A histidine on a β-strand near the N terminus is the most distinctive residue of this site, with a ring that can both pack and hydrogen bond. The target is a WYL domain-containing protein from Bacillales, and the binder is an antibody Fv. All structures and changes in binding below are computed predictions, not measurements.

Target sequence: MKPYELHNMIIDDDFDGEEYVTADFTHENQIYSITFRKADLEIINTWIFQGDGTSLPANLPDYIIESIREDVKMSI

Starting design: VH: EVQLVESGGGLVQPGGSLRLSCAASGFKIKNTSMNWVRQAPGKGLEWVGQIKFGSKDDTTHYAESVKGRFTISRDDSKNSLYLQMNSLKTEDTAVYYCARLEFVQRRRDYWGQGTTVTVSS VL: DIVMTQTPLSLSVTPGQPASISCKSSQSANDGDEFIYLNWVLQKPGQSPQRLIYERSNRLSGVPDRFSGSGSGTDFTLKISRVEAEDVGVYYCMQMGDEYTFGQGTKLEIK

A model of the two together, with the target as the first chain:
């Protein structure tokens, strides 16, 4: 069983025609979001969401990030 | 511009079957979880079920009231979500919405206009 | 199987006065306590539902700051500090886990 639950993935384009993939997931009862550049799957940002409506840059173990990247890769 | 358009509602007798469709545009339906939500006349919202995306096969979850009778699927080539409803009961009479419900506020939620199912003798 | 119970089921409020809606989860297993991802949804008359609050207290973009969510464990609250005529409709709590569950709804009216 994966140490996270992936809830949502959305692909968007930006104003320059580049596409991005954002994955929302829970890990250890915290809500995270990672955005990747679709072309090379490089991380654009990673957020952890607080219960007060704020978000902060997140620190995630590499094995979580790599597993999410693989999930995104296999889904696009 | 994300759009969700439901179709396939109608009048059906108890014990019958009906398939609802939800055509999506502005995003690839396979890349997110999709939901069916219904609302009986004069009643509250009831979540019907969800198809989640995954690394292998899409996982589905259903409300207890429809388990074993309803099946959610999607067709990636048509960018469409489906709800197969079997063994229909009068209690299934409702407006059925498909919805893309965001987990966090990076994208807004999108709901279709709804399609009406009437189960009546 | 999680049941969400709302109280009250109906509210009639004088404009400018506060309103409060409670939502309680049936989840009670101590050794298996799960995180309740709690949201609040408004369905205005004749409209599709719209989310107001995600994960307990986070307002969606465009939702006035007179709406606030709070709670923990199994007990959650939506408050409206000053009710306005545009706030009429049915408010639902909704939990998002493996299955999603709506509360019964609370109808808000202006008196």
């Amino acid at each position: 069983m994966k140490p996270y639950e992936l809830h949502n993935m959305i692909i968007d384009d930006d104003f320059d025609g580049e596409e991005y993939v954002t994955a929302d997931f829970t890990h250890e009862n915290q809500i995270y979001s990672i955005t990747f550049r679709k072309a090379d799957l490089e991380i654009i940002n990673t957020w952890i969401f607080q219960g007060d409506g704020t978000s902060l840059p997140a620190n995630l173990p590499d094995y979580i990030i790599e597993s999410i990247r693989e999930d995104v890769k296999m889904s696009i | 511009e994300v759009q969700l358009v439901e179709s396939g509602g109608g009048l059906v007798q108890p014990g019958g079957s009906l398939r609802l469709s939800c055509a999506a545009s502005g995003f690839k339906i396979k890349n997110t979880s999709m939901n069916w939500v219904r609302q009986a006349p004069g009643k509250g919202l009831e979540w019907v079920g969800q198809i989640k995306f995954g690394s292998k096969d899409d996982t589905t979850h259903y409300a207890e009231s429809v388990k074993g009778r309803f099946t959610i699927s999607r067709d990636d080539s048509k960018n469409s979500l489906y709800l197969q409803m079997n063994s229909l009961k009068t209690e299934d009479t409702a407006v059925y919405y498909c919805a893309r419900l965001e987990f966090v506020q990076r994208r807004r939620d999108y709901w279709g206009q709804g399609t009406t199912v009437t189960v009546s003798s | 199987d999680i049941v969400m119970t709302q109280t009250p089921l109906s509210l009639s409020v004088t404009p400018g006065q506060p309103a409060s809606i409670s939502c309680k989860s049936s989840q009670s297993a101590n050794d298996g306590d799960e995180f309740i991802y709690l949201n609040w949804v408004l369905q205005k008359p004749g409209q599709s539902p719209q989310r107001l609050i995600y994960e307990r207290s986070n307002r969606l973009s465009g939702v006035p700051d007179r709406f606030s969510g709070s709670g923990s464990g199994t007990d959650f609250t939506l408050k409206i500090s000053r009710v306005e005529a545009e706030d009429v409709g049915v408010y639902y709590c909704m939990q998002m886990g493996d299955e999603y569950t709506f509360g019964q709804g609370t109808k808000l009216e202006i008196k």

Binder residues carry the prefix H: (heavy chain) or L: (light chain), and target residues have none. Numbering is sequential along each chain and follows no antibody scheme. Each trial modifies the best design so far, the incumbent, and is compared with it.

## Trial 1: L:D98

L:D98→N, in CDR-L3, is predicted to be tolerated, with no real change. The swap removes a negative charge while keeping the side chain's shape. Neither the starting design nor the variant can be placed reliably on the target, so there are no contacts to compare, and the start remains the incumbent.

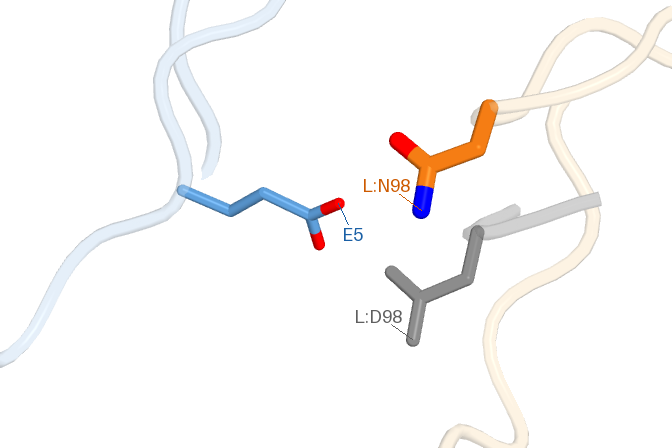
L:D98→N near target E5, with the old side chain gray, the new one orange and target residues blue. These views use one predicted model apiece and draw its polar contacts as dashes; the description keeps to bonds found in a majority of the models.

## Trial 2: H:T32 and H:F53

H:T32→I + H:F53→I is predicted to boost binding and becomes the incumbent. The Fv now takes a defined position, with H:I32 of CDR-H1 against I10 and H:I53 of CDR-H2 across M9, I10 and I11. Aliphatic side chains plausibly suit this nonpolar stretch, although neither swap can be credited alone.

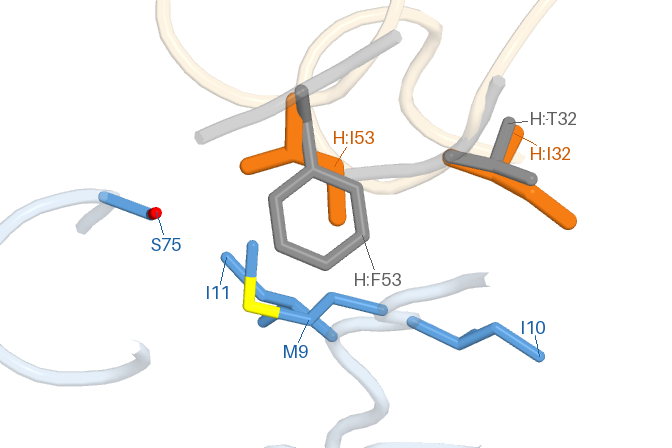
H:T32→I + H:F53→I with target M9, I10, I11 and S75, the old binder superimposed on the new pose.

## Trial 3: H:I32

H:I32→F brings a predicted gain and is carried forward. The phenylalanine rests on I10, as the isoleucine did. Elsewhere in CDR-H1, H:K28 now meets D13 in a salt bridge, and H:N31 hydrogen bonds to the same aspartate. The larger ring may seat the loop so that these polar groups come within reach.

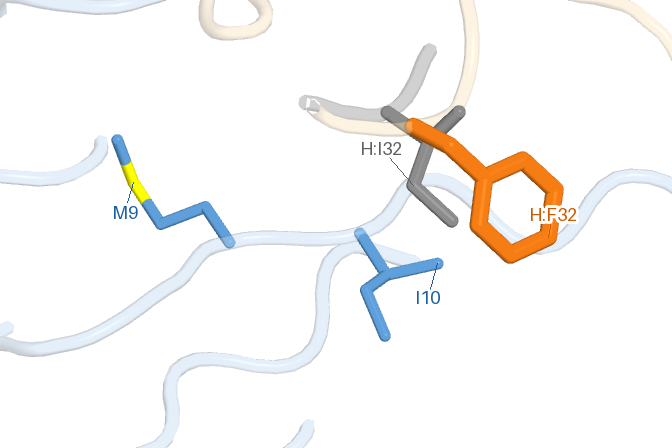
H:I32→F beside target M9 and I10.

## Trial 4: H:R106 and L:F35

H:R106→K + L:F35→V leaves predicted binding about the same, and the incumbent stays. In CDR-H3, lysine keeps neither the arginine's salt bridge to D24 nor its hydrogen bond to target S33. Neighboring H:Q105 takes up hydrogen bonds to both, which may compensate. In CDR-L1, valine retains the phenylalanine's contact with T26 and N29, while elsewhere H:I53 parts from I10.

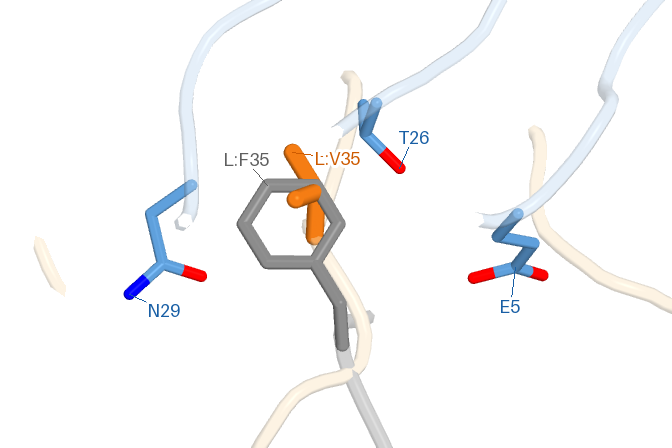
L:F35→V with target E5, T26 and N29.

## Trial 5: H:K28 and H:Q105

With H:K28→T + H:Q105→G, the design is far less likely to bind, by the model, and the pair is dropped. The variant has no dependable placement. Threonine cannot reproduce the lysine's salt bridge to D13. H:Q105 has no lasting target contact in the incumbent, but glycine could loosen CDR-H3, so either swap or both may be responsible.

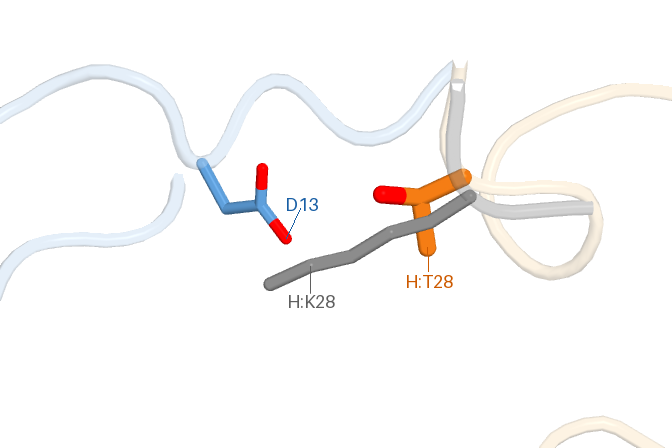
H:K28→T near target D13, the variant superimposed on the earlier pose.

## Trial 6: L:F35 and L:Y37

L:F35→H + L:Y37→P is predicted to be severely damaging and is not kept. In the incumbent, L:F35 lies against T26 and N29 and L:Y37 against I31, whereas the variant no longer docks convincingly. Histidine is more polar than phenylalanine, and proline both removes an aromatic ring and constrains the CDR-L1 backbone. Their shares of the loss cannot be separated.

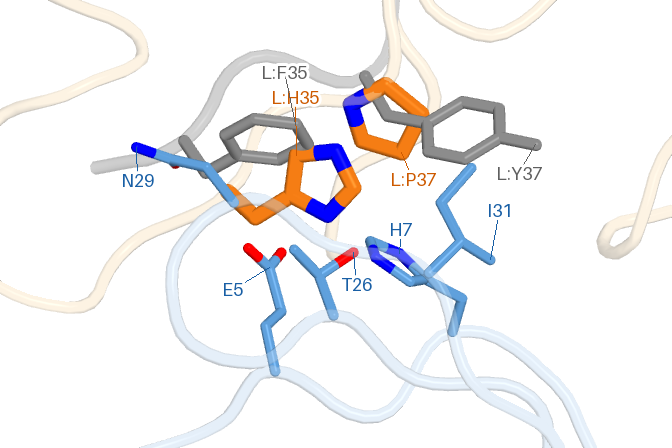
L:F35→H + L:Y37→P overlaid on the earlier pose, with target E5, H7, T26, N29 and I31.

## Trial 7: L:D33

L:D33→S is predicted to be neutral, so the incumbent is unchanged. Neither aspartate nor serine at this CDR-L1 position engages the target consistently, which suggests that the charge matters little to the interface.

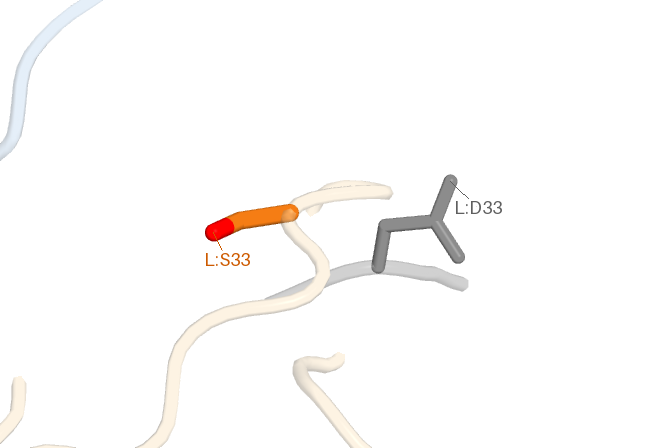
L:D33→S, with no target residue close enough to be drawn.

## Trial 8: L:A29

L:A29→L produces a large predicted loss and is discarded. The alanine has no persistent contact with the target, yet the leucine variant lacks a reliable pose. Contacts do not explain this, though a bulkier side chain might distort CDR-L1, which presents L:F35 and L:Y37.

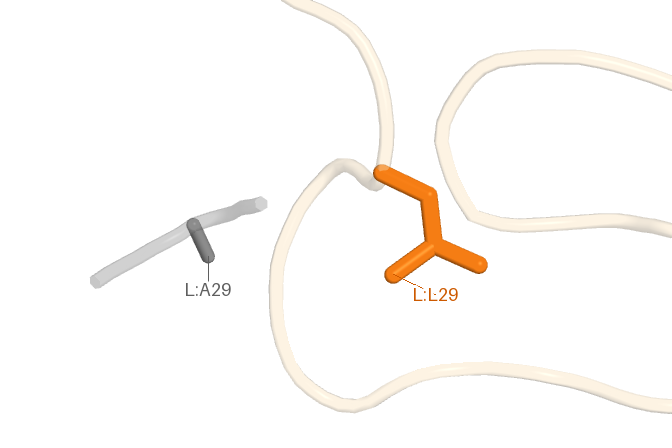
L:A29→L overlaid on the earlier pose, with no target residue near enough to show.

## Trial 9: H:K56

H:K56→N is predicted to diminish binding, and the incumbent keeps its lysine. This CDR-H2 residue has no regular partner on the target, but with asparagine the placement of the Fv becomes uncertain. The contacts offer no explanation.

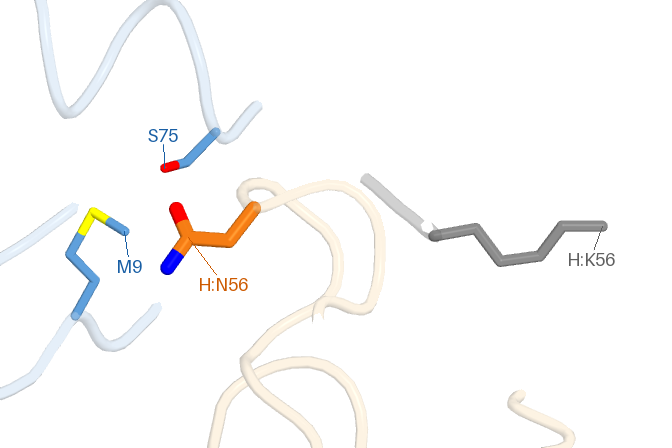
H:K56→N with target M9 and S75, the variant overlaid on the earlier pose.

## Trial 10: H:I53

H:I53→V makes the design less likely to bind, by the model, and is set aside. Valine still touches M9 and I11 but no longer reaches I10, so the shorter side chain probably covers the nonpolar stretch less well. A close approach between the like charges of L:D98 and E5 also disappears, without offsetting the loss.

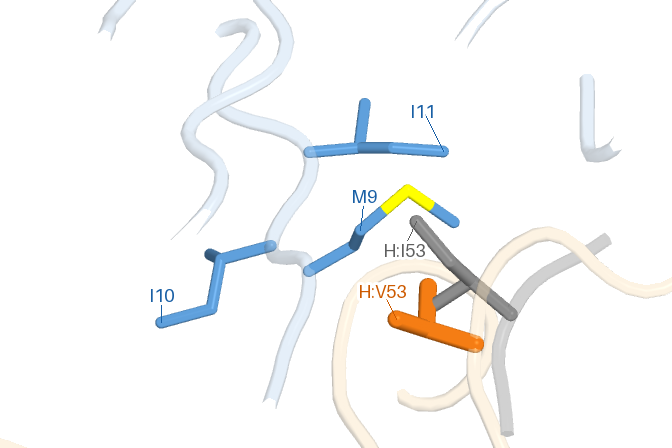
H:I53→V against target M9, I10 and I11.

## Trial 11: H:R106

H:R106→Y is predicted to be tolerated but does not displace the incumbent. Tyrosine gives up the salt bridge to D24 and the hydrogen bond to target S33 and finds no stable contact of its own, while H:K56 comes to rest on M74. Together with trial 4, this suggests that the arginine's polar contacts are dispensable in this pose.

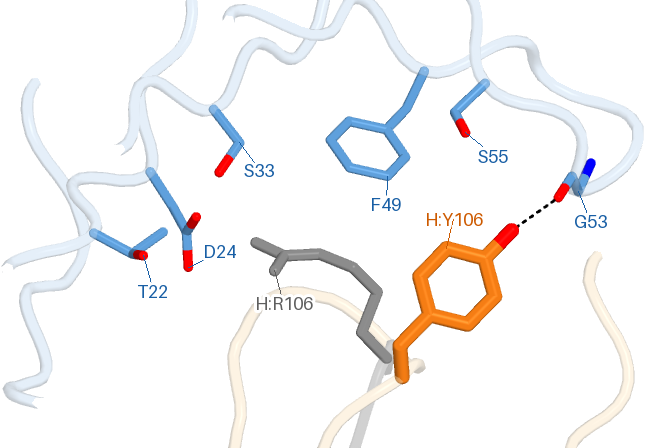
H:R106→Y with target T22, D24, S33, F49, G53 and S55.

## Trial 12: H:V104

A large predicted loss follows H:V104→G, and the valine is retained. It sits in CDR-H3 against D24 and F49, and without it the model finds no convincing arrangement of the complex. Glycine removes that packing surface and frees the backbone, either of which could unsettle the loop.

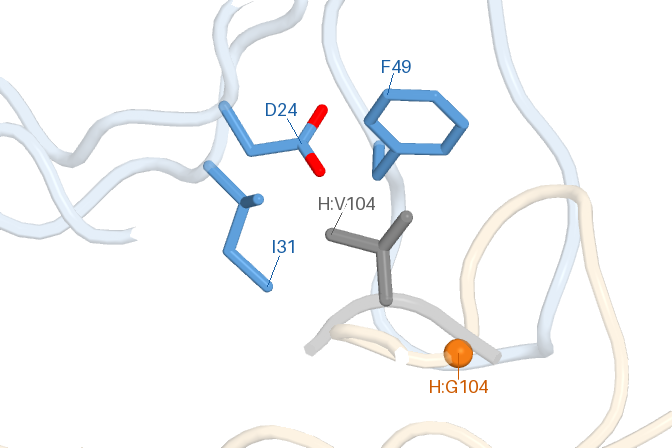
H:V104→G with target D24, I31 and F49.

## Trial 13: L:F35

L:F35→V, now on its own, is predicted to be damaging and is not adopted. Where phenylalanine lies against T26 and N29, valine only grazes N29. The pose shifts, and H:R106 loses its hydrogen bond to target S33. The same valine keeps its packing alongside H:R106→K in trial 4, so the cost of the smaller side chain appears to depend on context.

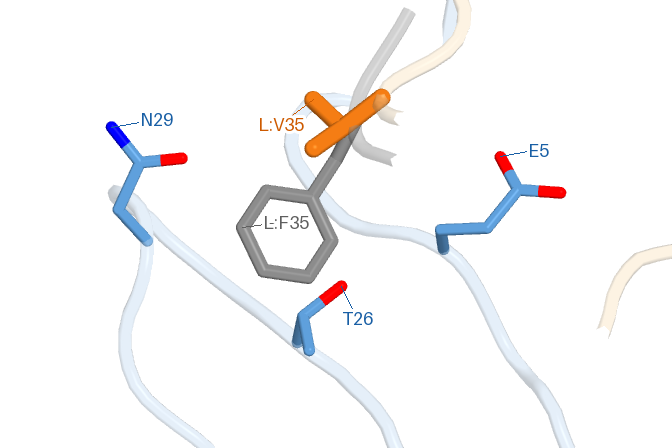
L:F35→V beside target E5, T26 and N29.

## Trial 14: H:N31 and H:K56

H:N31→L + H:K56→N is predicted to be advantageous and gives a new incumbent with a shifted pose. Before the swaps, H:N31 packs and pairs its backbone with I11 and hydrogen bonds to D13. H:L31 instead pairs with the backbone of M9 and leans on M9 and S75, while H:N56 gains a hydrogen bond to the backbone of L6.

Nearby, H:S33 pairs its backbone with H7, H:F32 reaches N8 and H:K30 bonds to the backbone of S75. H:K28 leaves D13, and H:I53 leaves I10. CDR-H1 seems to slide along the target strand into a new register, where leucine suits the nonpolar methionine. H:K56→N alone is a predicted loss in trial 9, so the benefit comes from the leucine or from the combination.

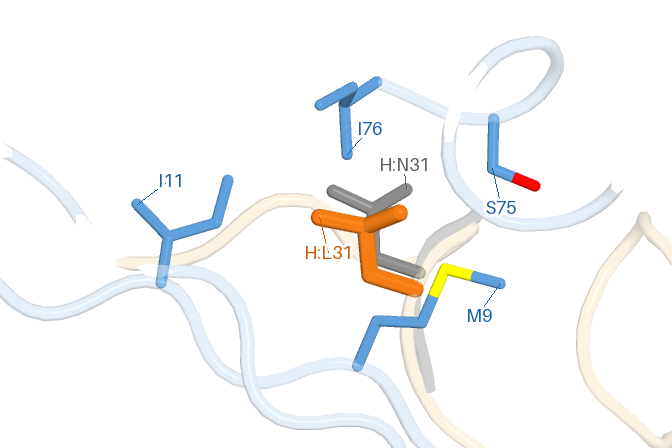
H:N31→L with target M9, I11, S75 and I76, the old binder superimposed on the new pose.

## Trial 15: H:F103

H:F103→I is predicted to boost binding greatly and is carried forward. The CDR-H3 phenylalanine contacts H7 and I31, and isoleucine keeps these while adding D24 and F25. The pose moves again: H:S33 packs against H7, H:K52 hydrogen bonds to H7, and H:I53 pairs its backbone with L6.

In exchange, H:L31 leaves S75, H:K52 loses its salt bridge to E5, and H:S55 loses a backbone hydrogen bond to K2. The compact, branched side chain probably lets the heavy chain settle more closely around the histidine.

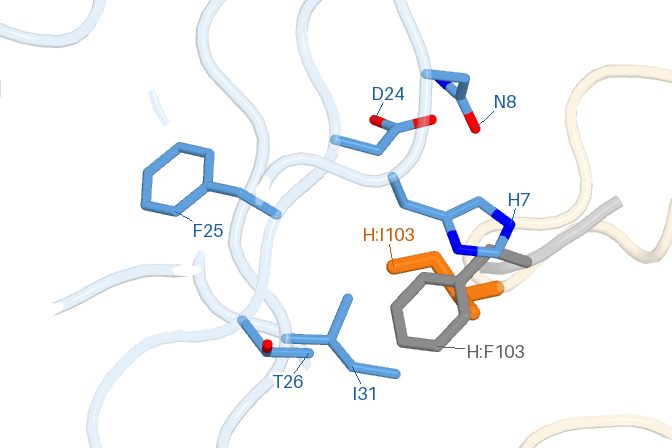
H:F103→I among target H7, N8, D24, F25, T26 and I31.

## Trial 16: H:F32

H:F32→V leaves the design far less likely to bind, by the model, and the incumbent stands. Phenylalanine spans N8 and I10, whereas valine reaches only N8. Hydrogen bonds from H:K52 to H7, H:I53 to L6 and H:S55 to D71 also go. The return of H:L31 to S75, the H:K52 salt bridge to E5 and the H:N56 bond to L6 does not compensate. As in trial 3, the position seems to reward the reach of an aromatic ring.

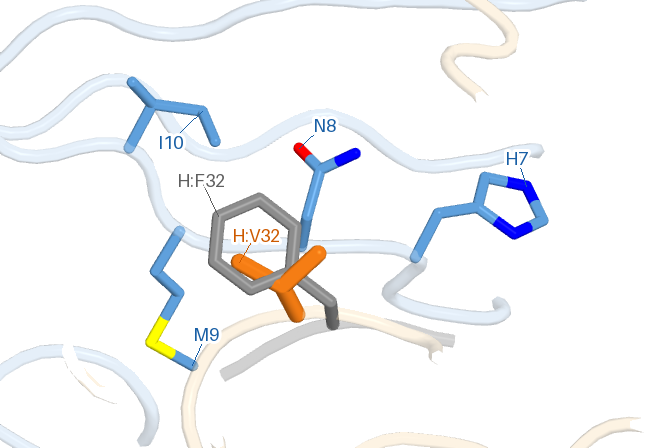
H:F32→V beside target H7, N8, M9 and I10.

## Trial 17: H:I53

H:I53→W is predicted to diminish binding sharply and is rejected. Tryptophan preserves the backbone bond to L6 and the packing from L6 through M9, and it adds contact with A23 and S75, including a hydrogen bond to the latter. The contacts therefore do not account for the loss. The bulky indole may fit only with strain, which would make isoleucine a useful size between valine and tryptophan.

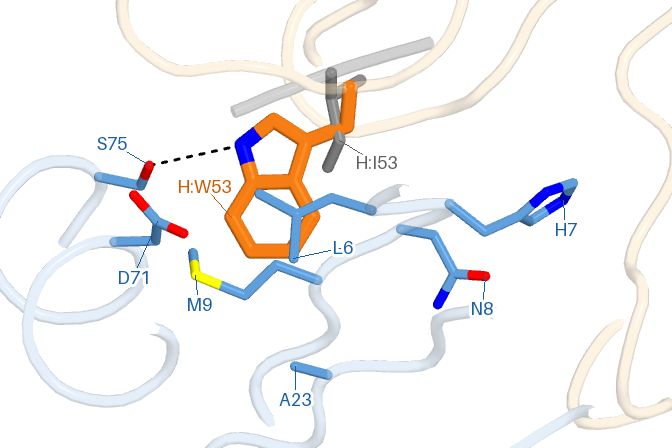
H:I53→W with target L6, H7, N8, M9, A23, D71 and S75.

## Trial 18: H:T59 and L:N58

H:T59→R + L:N58→S yields neither a predicted gain nor a loss and is not kept. In CDR-H2, arginine gives up the threonine's glancing contact with E5. In CDR-L2, asparagine packs against G53 and bonds to its backbone, while serine merely brushes D52 and G53.

Elsewhere, H:L31 gains I11 and S75, and H:K52 forms a salt bridge to E5. The hydrogen bonds to H7, L6 and D71 that disappear in trial 16 disappear here too, without a net penalty. This points to the missing ring as the likelier cause of that earlier loss.

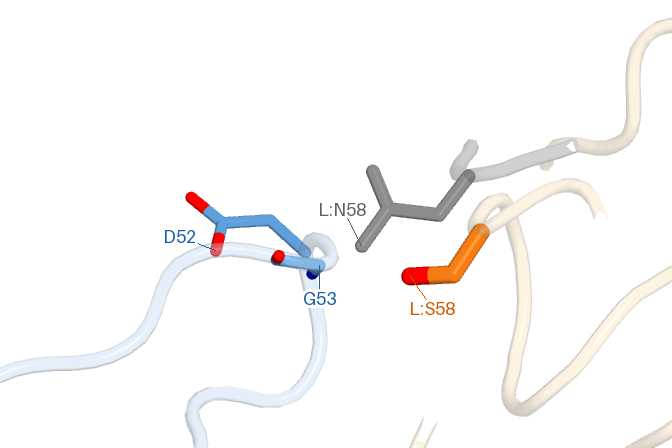
L:N58→S near target D52 and G53.

## The final design and what the target favors

The best design is the incumbent from trial 15, which has a confidently modelled interface and is predicted to be far more likely to bind than the start. It carries H:N31→L + H:T32→F + H:F53→I + H:K56→N + H:F103→I, with the light chain unchanged.

Final design: VH: EVQLVESGGGLVQPGGSLRLSCAASGFKIKLFSMNWVRQAPGKGLEWVGQIKIGSNDDTTHYAESVKGRFTISRDDSKNSLYLQMNSLKTEDTAVYYCARLEIVQRRRDYWGQGTTVTVSS VL: DIVMTQTPLSLSVTPGQPASISCKSSQSANDGDEFIYLNWVLQKPGQSPQRLIYERSNRLSGVPDRFSGSGSGTDFTLKISRVEAEDVGVYYCMQMGDEYTFGQGTKLEIK

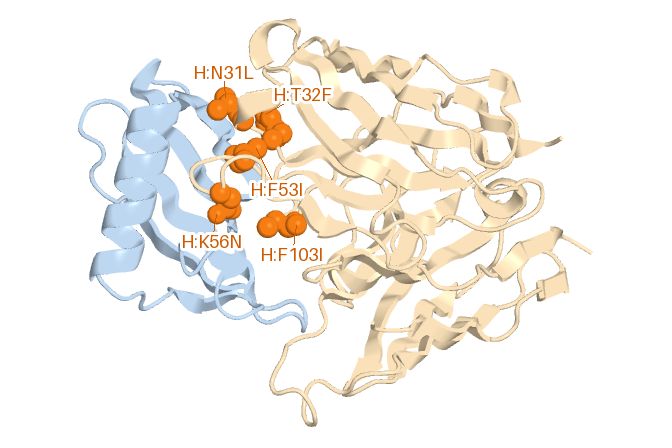
The whole final complex, with the target pale blue, the binder pale orange and side chains that differ from the start as orange spheres.

The predictions favor a binder that pairs its backbone with the target strand around H7 and covers that strand with well-sized nonpolar side chains. H:L31, H:S33 and H:I53 supply the pairing, to M9, H7 and L6 respectively. Of the residues tried, phenylalanine does best at H:32, across N8 and I10, and isoleucine at H:53 and at H:103, where it lies among H7, D24, F25 and I31. H:V104 extends the packing to F49, and the aromatic L:F35 and L:Y37 flank the site near Q30.

Charged contacts appear more negotiable: the H:R106 salt bridge is lost without predicted cost in an earlier pose, and that of H:K28 is absent from the final design. The predictions disfavor shrinking H:F32, moving H:I53 to either valine or tryptophan, placing glycine at H:104 and enlarging L:A29 to leucine. They also counsel caution in removing the CDR-L1 aromatics. Overall, they favor side chains that fit the surface around H7 over those that simply touch more of it.